Target: Dirigent protein 1 from Arabidopsis thaliana.

Target sequence: YSTTTPYQGYKPEKFTHLHFYFHDVISGDKPTAVKVAEARPTTTLNVKFGVIMIADDPLTEGPDPSSKEVGRAQGMYASTAMKDIVFTMVFNYVFTAGEFNGSTIAVYGRNDIFSKVRELPIIGGTGAFRFARGYALPKTYKIVGLDAVVEYNVFIWH

Starting nanobody, numbered sequentially along the chain: EVQLVESGGGVVQPGGSLRLSCAASGFTFSDYLMSWVRQAPGKGPEWVSSIRYDGKYKLYADSVKGRFTISRDNSKNTLYLQMNSLRPEDTALYYCAKEAFPFPDFNYSSQGTLVTVSS

Here is the predicted structure of the unmutated complex.
Amino acid sequence: YSTTTPYQGYKPEKFTHLHFYFHDVISGDKPTAVKVAEARPTTTLNVKFGVIMIADDPLTEGPDPSSKEVGRAQGMYASTAMKDIVFTMVFNYVFTAGEFNGSTIAVYGRNDIFSKVRELPIIGGTGAFRFARGYALPKTYKIVGLDAVVEYNVFIWH
Amino acid sequence: EVQLVESGGGVVQPGGSLRLSCAASGFTFSDYLMSWVRQAPGKGPEWVSSIRYDGKYKLYADSVKGRFTISRDNSKNTLYLQMNSLRPEDTALYYCAKEAFPFPDFNYSSQGTLVTVSS
Repeated sequence: YSTTTPYQGYKPEKFTHLHFYFHDVISGDKPTAVKVAEARPTTTLNVKFGVIMIADDPLTEGPDPSSKEVGRAQGMYASTAMKDIVFTMVFNYVFTAGEFNGSTIAVYGRNDIFSKVRELPIIGGTGAFRFARGYALPKTYKIVGLDAVVEYNVFIWH
Repeated sequence: EVQLVESGGGVVQPGGSLRLSCAASGFTFSDYLMSWVRQAPGKGPEWVSSIRYDGKYKLYADSVKGRFTISRDNSKNTLYLQMNSLRPEDTALYYCAKEAFPFPDFNYSSQGTLVTVSS
């Protein structure tokens, strides 16, 4: 039920820079992110620590939501700081266009949305991104009502 | 328990200014992010601005950037919104909220303060 062969050496890694816009829509009648849990749901206080969201957010070439879709960010984020707005991000970014169609990258990281510099590690991937490592730099592009558009620059060694 | 009392609304002409205040009690004000949320007649609530617990970090909705300034005085448990260059579309009932970003909870017990911008 197993086969072991001697390792024969490494192929050169590729470096890939991805740029796209992440659209988190929590308002309206067709949200892309929905709340599935919260701490003390019967309290009258607006406590945000402990909120868990499930998301299936479009990734687009430009900041306009009508821009060409290049993938989906599918996963969850949770509010995990008691005094700041900080999200633990657990996402698969699934690419649906271009050279990397069908490949994914995996993120498990800390997103402090008030920080001038935010960084999320790339902890792996599938397809073209098998054994990928790297990092993502999200930057809030704009906030409209309750919804956010976040610019991503992603740097991948794979 | 948590009480938030808004004041400073009124009727102004387009291009005018108003300064809103929010007096807070029933919680440790200096521990929390605070927000302004507004609701125009017949519309859903709209997040306007937030300020971090220490006053050092501020966020604004795109519709108000460059015109509105959020501030807080933690020694007086008071939140402020300076509104300049007011437009008719800023007409709304304004509420302050504890932590209402990015997940605004619109179950407010306060009356808010009404801002009307008309000629």

All structures and binding effects described here are computed predictions that experiments would still have to confirm.

## Step 1: P102T

Q: What does P102T do in CDR3, the nanobody's third binding loop?

A: It is expected to hurt, so Pro102 stays. Threonine adds a hydroxyl and frees the backbone from proline's ring. Neither this variant nor the starting design can be placed reliably on the target, so contacts cannot explain the result.

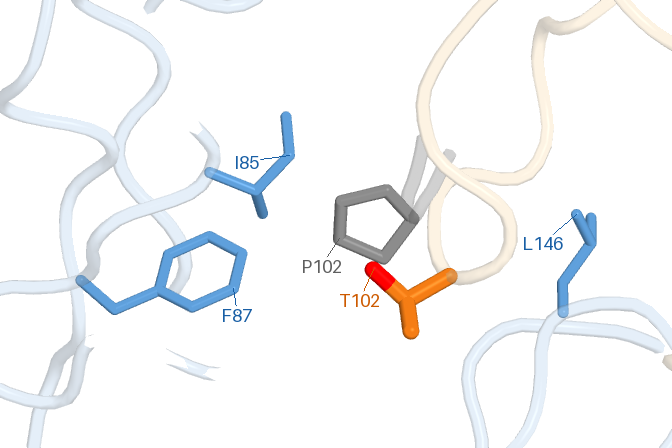
P102T with target Ile85, Phe87 and Leu146, showing the old side chain in gray, the new one in orange and target residues in blue. Dashes in these pictures mark polar contacts in a single prediction; the text follows the consensus of the predictions, so the two can differ.

## Step 2: R52K, P102V, P104E

Q: How does the nanobody fare with R52K in CDR2, plus P102V and P104E in CDR3?

A: The set is predicted to be roughly neutral and is not kept. Lysine preserves the positive charge at position 52, while CDR3 trades two prolines for a branched hydrophobic residue and an acidic one. The binding arrangement remains uncertain, and the effects of the individual edits cannot be separated.

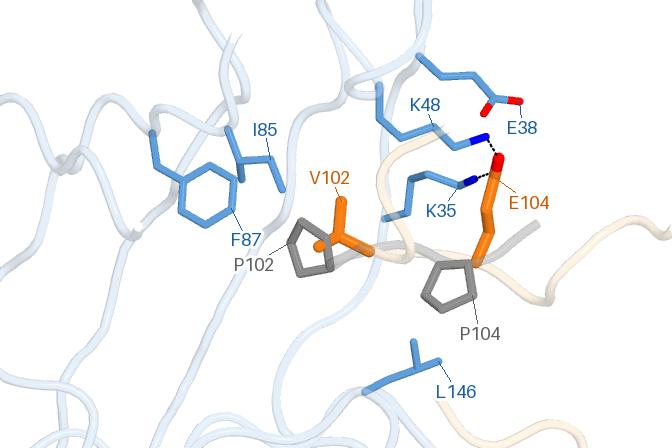
P104E and P102V with target Lys35, Glu38, Lys48, Ile85, Phe87 and Leu146.

## Step 3: R52S, Y57F, P104L

Q: What happens when R52S and Y57F in CDR2 are combined with P104L?

A: This variant is predicted to bind worse and is dropped. The nanobody loses a positive charge at position 52, a hydroxyl at 57 and a backbone constraint at 104. With no dependable model of the complex, the decline cannot be traced to a particular edit or contact.

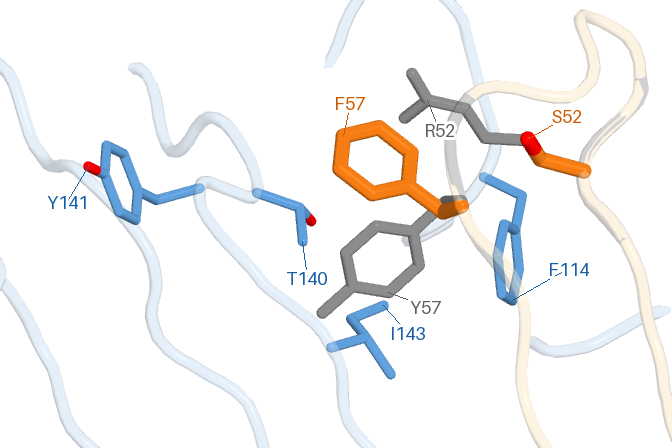
Y57F and R52S, with the old binder overlaid on the new pose, beside target Phe114, Thr140, Tyr141 and Ile143.

## Step 4: L33M

Q: What is the effect of L33M in CDR1?

A: It is predicted to diminish binding, and the nanobody keeps Leu33. Methionine is hydrophobic like leucine, but unbranched and more flexible. Why this modest swap should matter is unclear, since neither version has a well-defined position on the target.

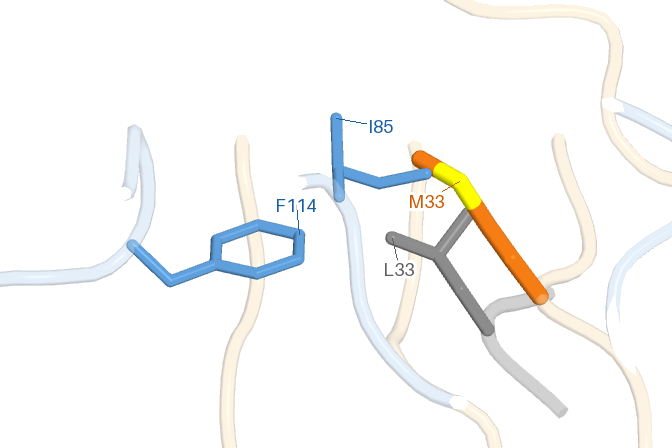
L33M with target Ile85 and Phe114.

## Step 5: R52M, E99W, P102S

Q: How do R52M in CDR2 and E99W and P102S in CDR3 work together?

A: They are predicted to be harmful as a group, so none is carried forward. Two charged nanobody residues become hydrophobic, and a proline becomes a small polar serine. All the variants lacking Pro102 so far have failed to improve on the start, but there are no trustworthy contacts to say why.

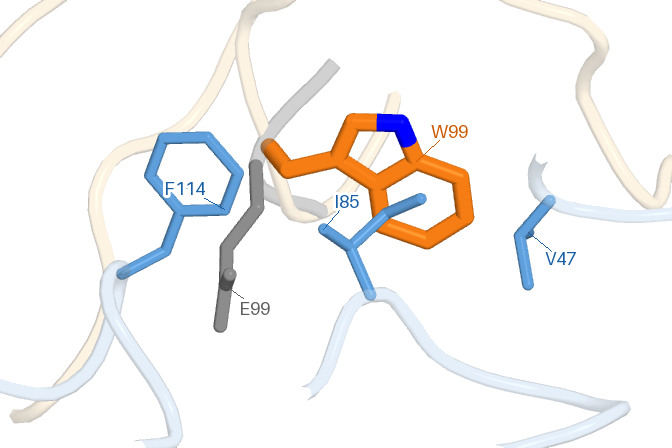
E99W, with the old binder overlaid on the new pose, beside target Val47, Ile85 and Phe114.

## Step 6: D31Q

Q: What does D31Q in CDR1 do to the prediction?

A: It is predicted to be harmless but brings no clear gain, so Asp31 stays. Glutamine replaces a short acidic side chain with a longer neutral amide. How the nanobody sits on the target is unresolved with either residue.

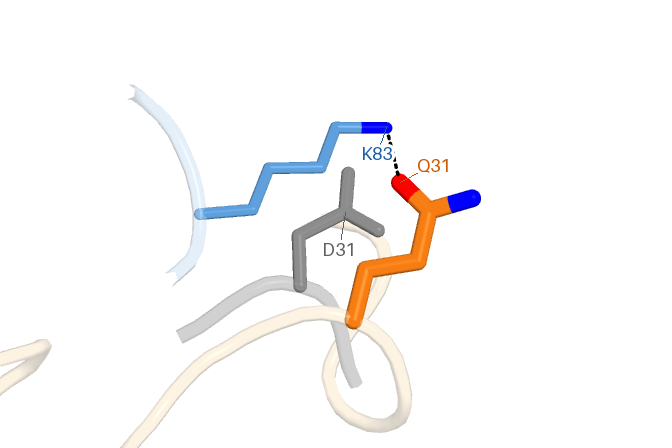
D31Q with target Lys83.

## Step 7: E99Y

Q: How does E99Y, near the start of CDR3, compare with the best design so far?

A: Binding is expected to stay about the same, and the edit is set aside. Exchanging the nanobody's carboxylate for an aromatic ring appears tolerated, though it yields no convincing complex. This cautions against blaming the result of step 5 simply on the loss of Glu99.

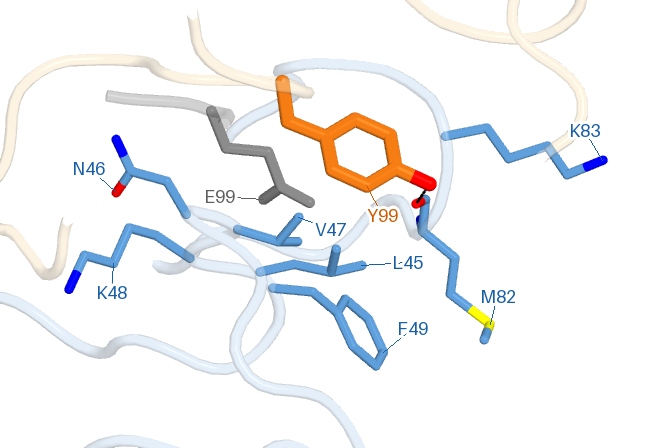
E99Y with target Leu45, Asn46, Val47, Lys48, Phe49, Met82 and Lys83.

## Step 8: Y57F, P104L, F106G

Q: What if Y57F and P104L are joined by F106G in CDR3?

A: The combination is predicted to bind slightly worse and is not kept. Nanobody position 57 retains an aromatic ring, position 104 gains a larger aliphatic group, and position 106 loses its side chain. The placement is again too uncertain for a structural explanation.

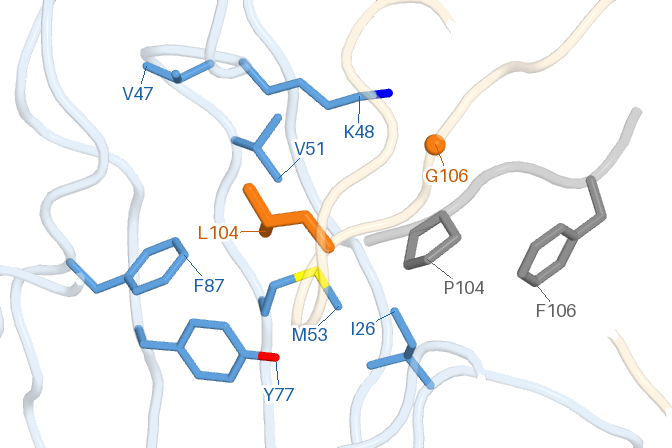
P104L and F106G, with the old binder overlaid on the new pose, beside target Ile26, Val47, Lys48, Val51, Met53, Tyr77 and Phe87.

## Step 9: F106G

Q: What does F106G do on its own?

A: Alone, it is expected to hurt, so the nanobody retains Phe106. Glycine removes a large hydrophobic surface and allows more backbone motion. The ring may help shape CDR3, but that is an inference without reliable contacts to support it.

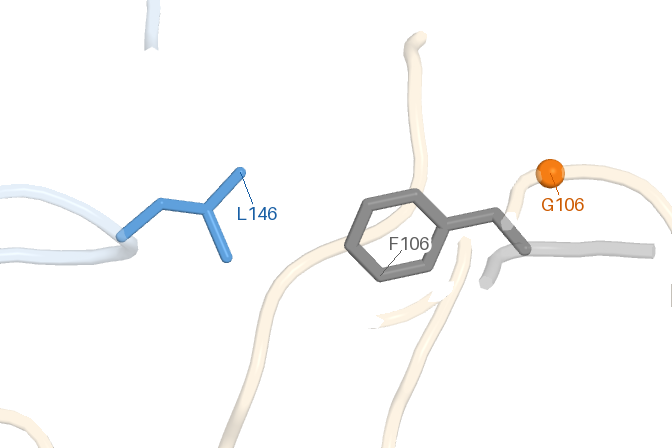
F106G with target Leu146.

## Step 10: P104W

Q: How does the design respond to P104W in CDR3?

A: Worse binding is predicted, leaving the starting sequence as the best design so far. Tryptophan puts a bulky indole where the nanobody has a compact, rigid proline. Neither version settles convincingly on the target, so the cause remains open.

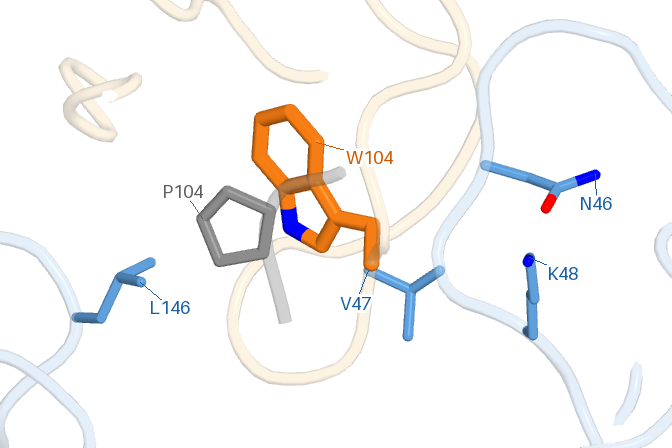
P104W with target Asn46, Val47, Lys48 and Leu146.

## Step 11: Y57G

Q: What is the effect of Y57G in CDR2?

A: It is predicted to boost binding greatly, and this variant becomes the best design so far. With Tyr57 the nanobody has no reliable placement; with Gly57 it has a defined one. Yet Gly57 itself only grazes target Phe114, too little to account for so large a gain.

One possibility is that the tyrosine ring obstructs the approach to the target loop carrying Phe114. Another is that glycine lets CDR2 adopt a shape that larger residues disfavor. Both fit the lack of improvement in the variants with Y57F, which keeps the ring, although those also carry other edits.

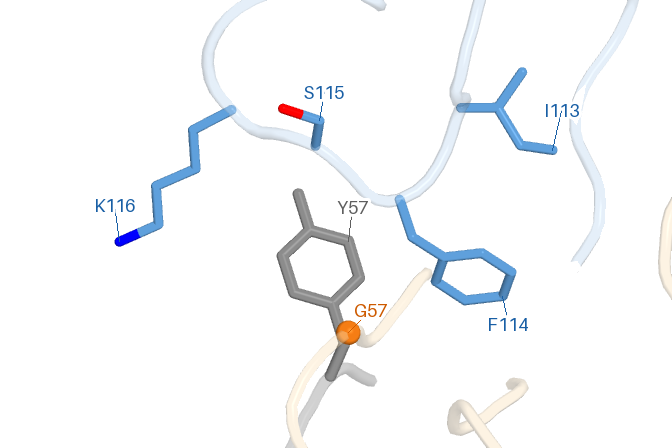
Y57G with target Ile113, Phe114, Ser115 and Lys116.

## Step 12: L33I, F101W, P104A

Q: With Gly57 in place, what do L33I in CDR1 and F101W and P104A in CDR3 do?

A: Together they are predicted to be helpful, and all three are carried forward. Nanobody Ile33 does what Leu33 did, resting against target Ile85 and Phe114 while its backbone hydrogen-bonds to target Asn46. At position 101, phenylalanine contacts target Ile143 and Leu146. The larger tryptophan keeps these, reaches target Ile113 and Ala148, and hydrogen-bonds to the backbone of target Gly145. Meanwhile, Ala104 only brushes target Leu146, against which Pro104 was packed.

Elsewhere, nanobody Arg52 now leans on target Phe114, and Tyr53 gains a hydrogen bond to target Asp84. Nanobody Leu59 shifts from target Ile113 to Ile143. Fuller coverage of the hydrophobic surface and the added hydrogen bonds could explain the gain, but no single edit can take the credit.

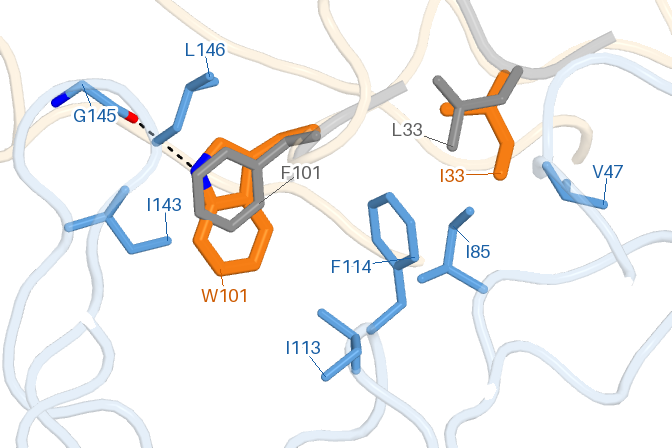
F101W and L33I with target Val47, Ile85, Ile113, Phe114, Ile143, Gly145 and Leu146.

## Step 13: D54N

Q: What happens when D54N removes a negative charge from CDR2?

A: Little change in binding is predicted, so Asp54 stays. Neither aspartate nor asparagine makes lasting contact with the target here, but other interactions shift. Nanobody Arg52 gains a salt bridge to target Asp112, and Trp101 gains a hydrogen bond to the backbone of target Leu146.

In exchange, nanobody Asp31 loses its salt bridge to target Lys83, and Tyr53 loses both its packing against that lysine and its hydrogen bond to target Asp84. These gains and losses may roughly cancel.

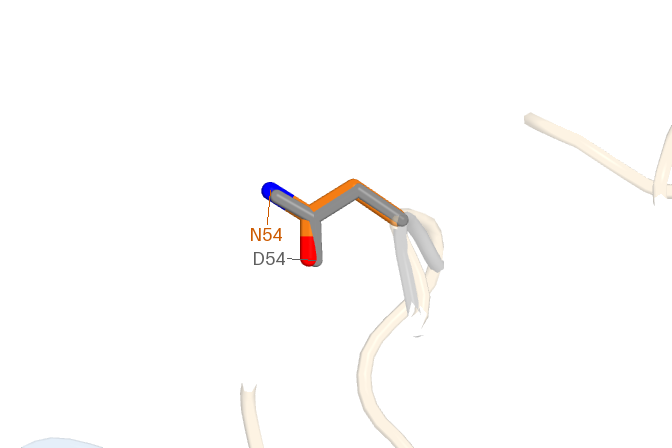
D54N, with no target residue close enough to be drawn.

## Step 14: W101Y

Q: How does W101Y in CDR3 compare with the best design so far?

A: The variant is predicted to bind better, and the edit is kept. Like tryptophan, nanobody Tyr101 lies against target Ile113, Ile143 and Leu146. It gives up contact with target Ala148, and its hydrogen bond goes to the backbone of target Leu146 instead of Gly145. Nanobody Phe106 also comes to rest against Leu146.

Tyrosine offers a ring for the hydrophobic side chains and a hydroxyl for the polar backbone. Its smaller size may let CDR3 fit more snugly, which would explain a gain despite its narrower reach.

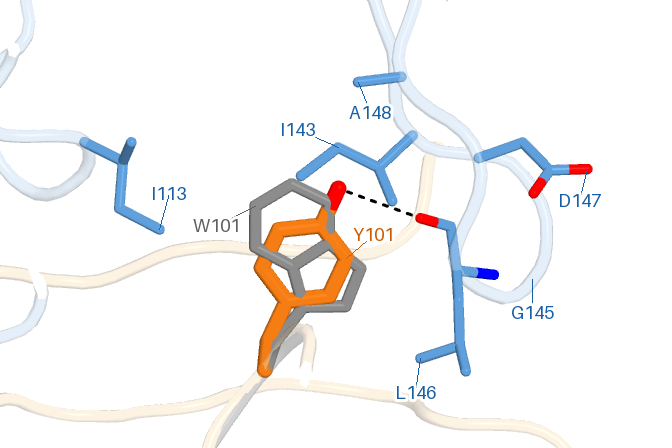
W101Y with target Ile113, Ile143, Gly145, Leu146, Asp147 and Ala148.

## The resulting design

The best design overall carries L33I, Y57G, F101Y and P104A, and is predicted to bind far better than the start, with a confidently modelled interface.

Final sequence: EVQLVESGGGVVQPGGSLRLSCAASGFTFSDYIMSWVRQAPGKGPEWVSSIRYDGKGKLYADSVKGRFTISRDNSKNTLYLQMNSLRPEDTALYYCAKEAYPFADFNYSSQGTLVTVSS

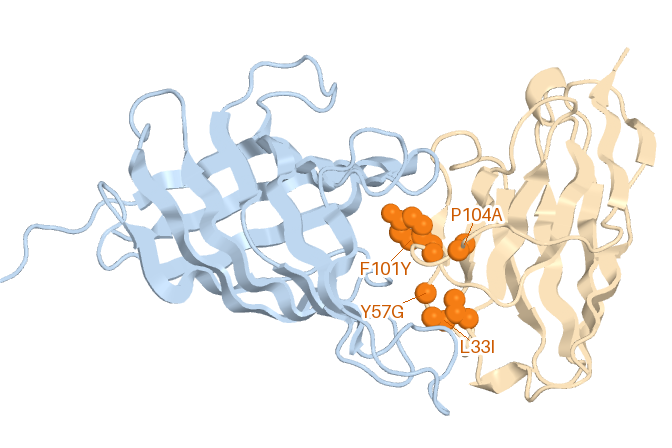
The whole final complex, with the target in pale blue, the binder in pale orange and side chains that differ from the start as orange spheres.

## What this target wants

The predictions favor a binder that covers the target's hydrophobic loop and strand residues with aliphatic and aromatic side chains. Nanobody Ile33 meets target Ile85 and Phe114, while Pro102 and Phe103 cover target Ile85 and Phe87. Phe103 also reaches target Val47, Lys48 and Val51. Nanobody Trp47 and Leu59 lie against target Ile143, and Phe106 against target Leu146. At binder position 101, an aromatic ring that can hydrogen-bond to the target backbone is favored, with tyrosine ahead of tryptophan.

Polar contacts complete the modelled interface. Nanobody Asp31 and Arg52 form salt bridges with target Lys83 and Asp84, respectively, and Tyr53 hydrogen-bonds to that same aspartate. The backbones of nanobody Ile33 and Lys98 engage target Asn46, while Asp62 and Lys65 hydrogen-bond to the target backbone at Ile143 and Tyr141.

The clearest predicted preference is for glycine over tyrosine at binder position 57, suggesting that bulk there is best avoided. Ile33 and Ala104 are supported only as part of a combination. The predictions disfavor L33M, P102T, P104W and F106G, though each was tried only before the nanobody had a defined place on the target.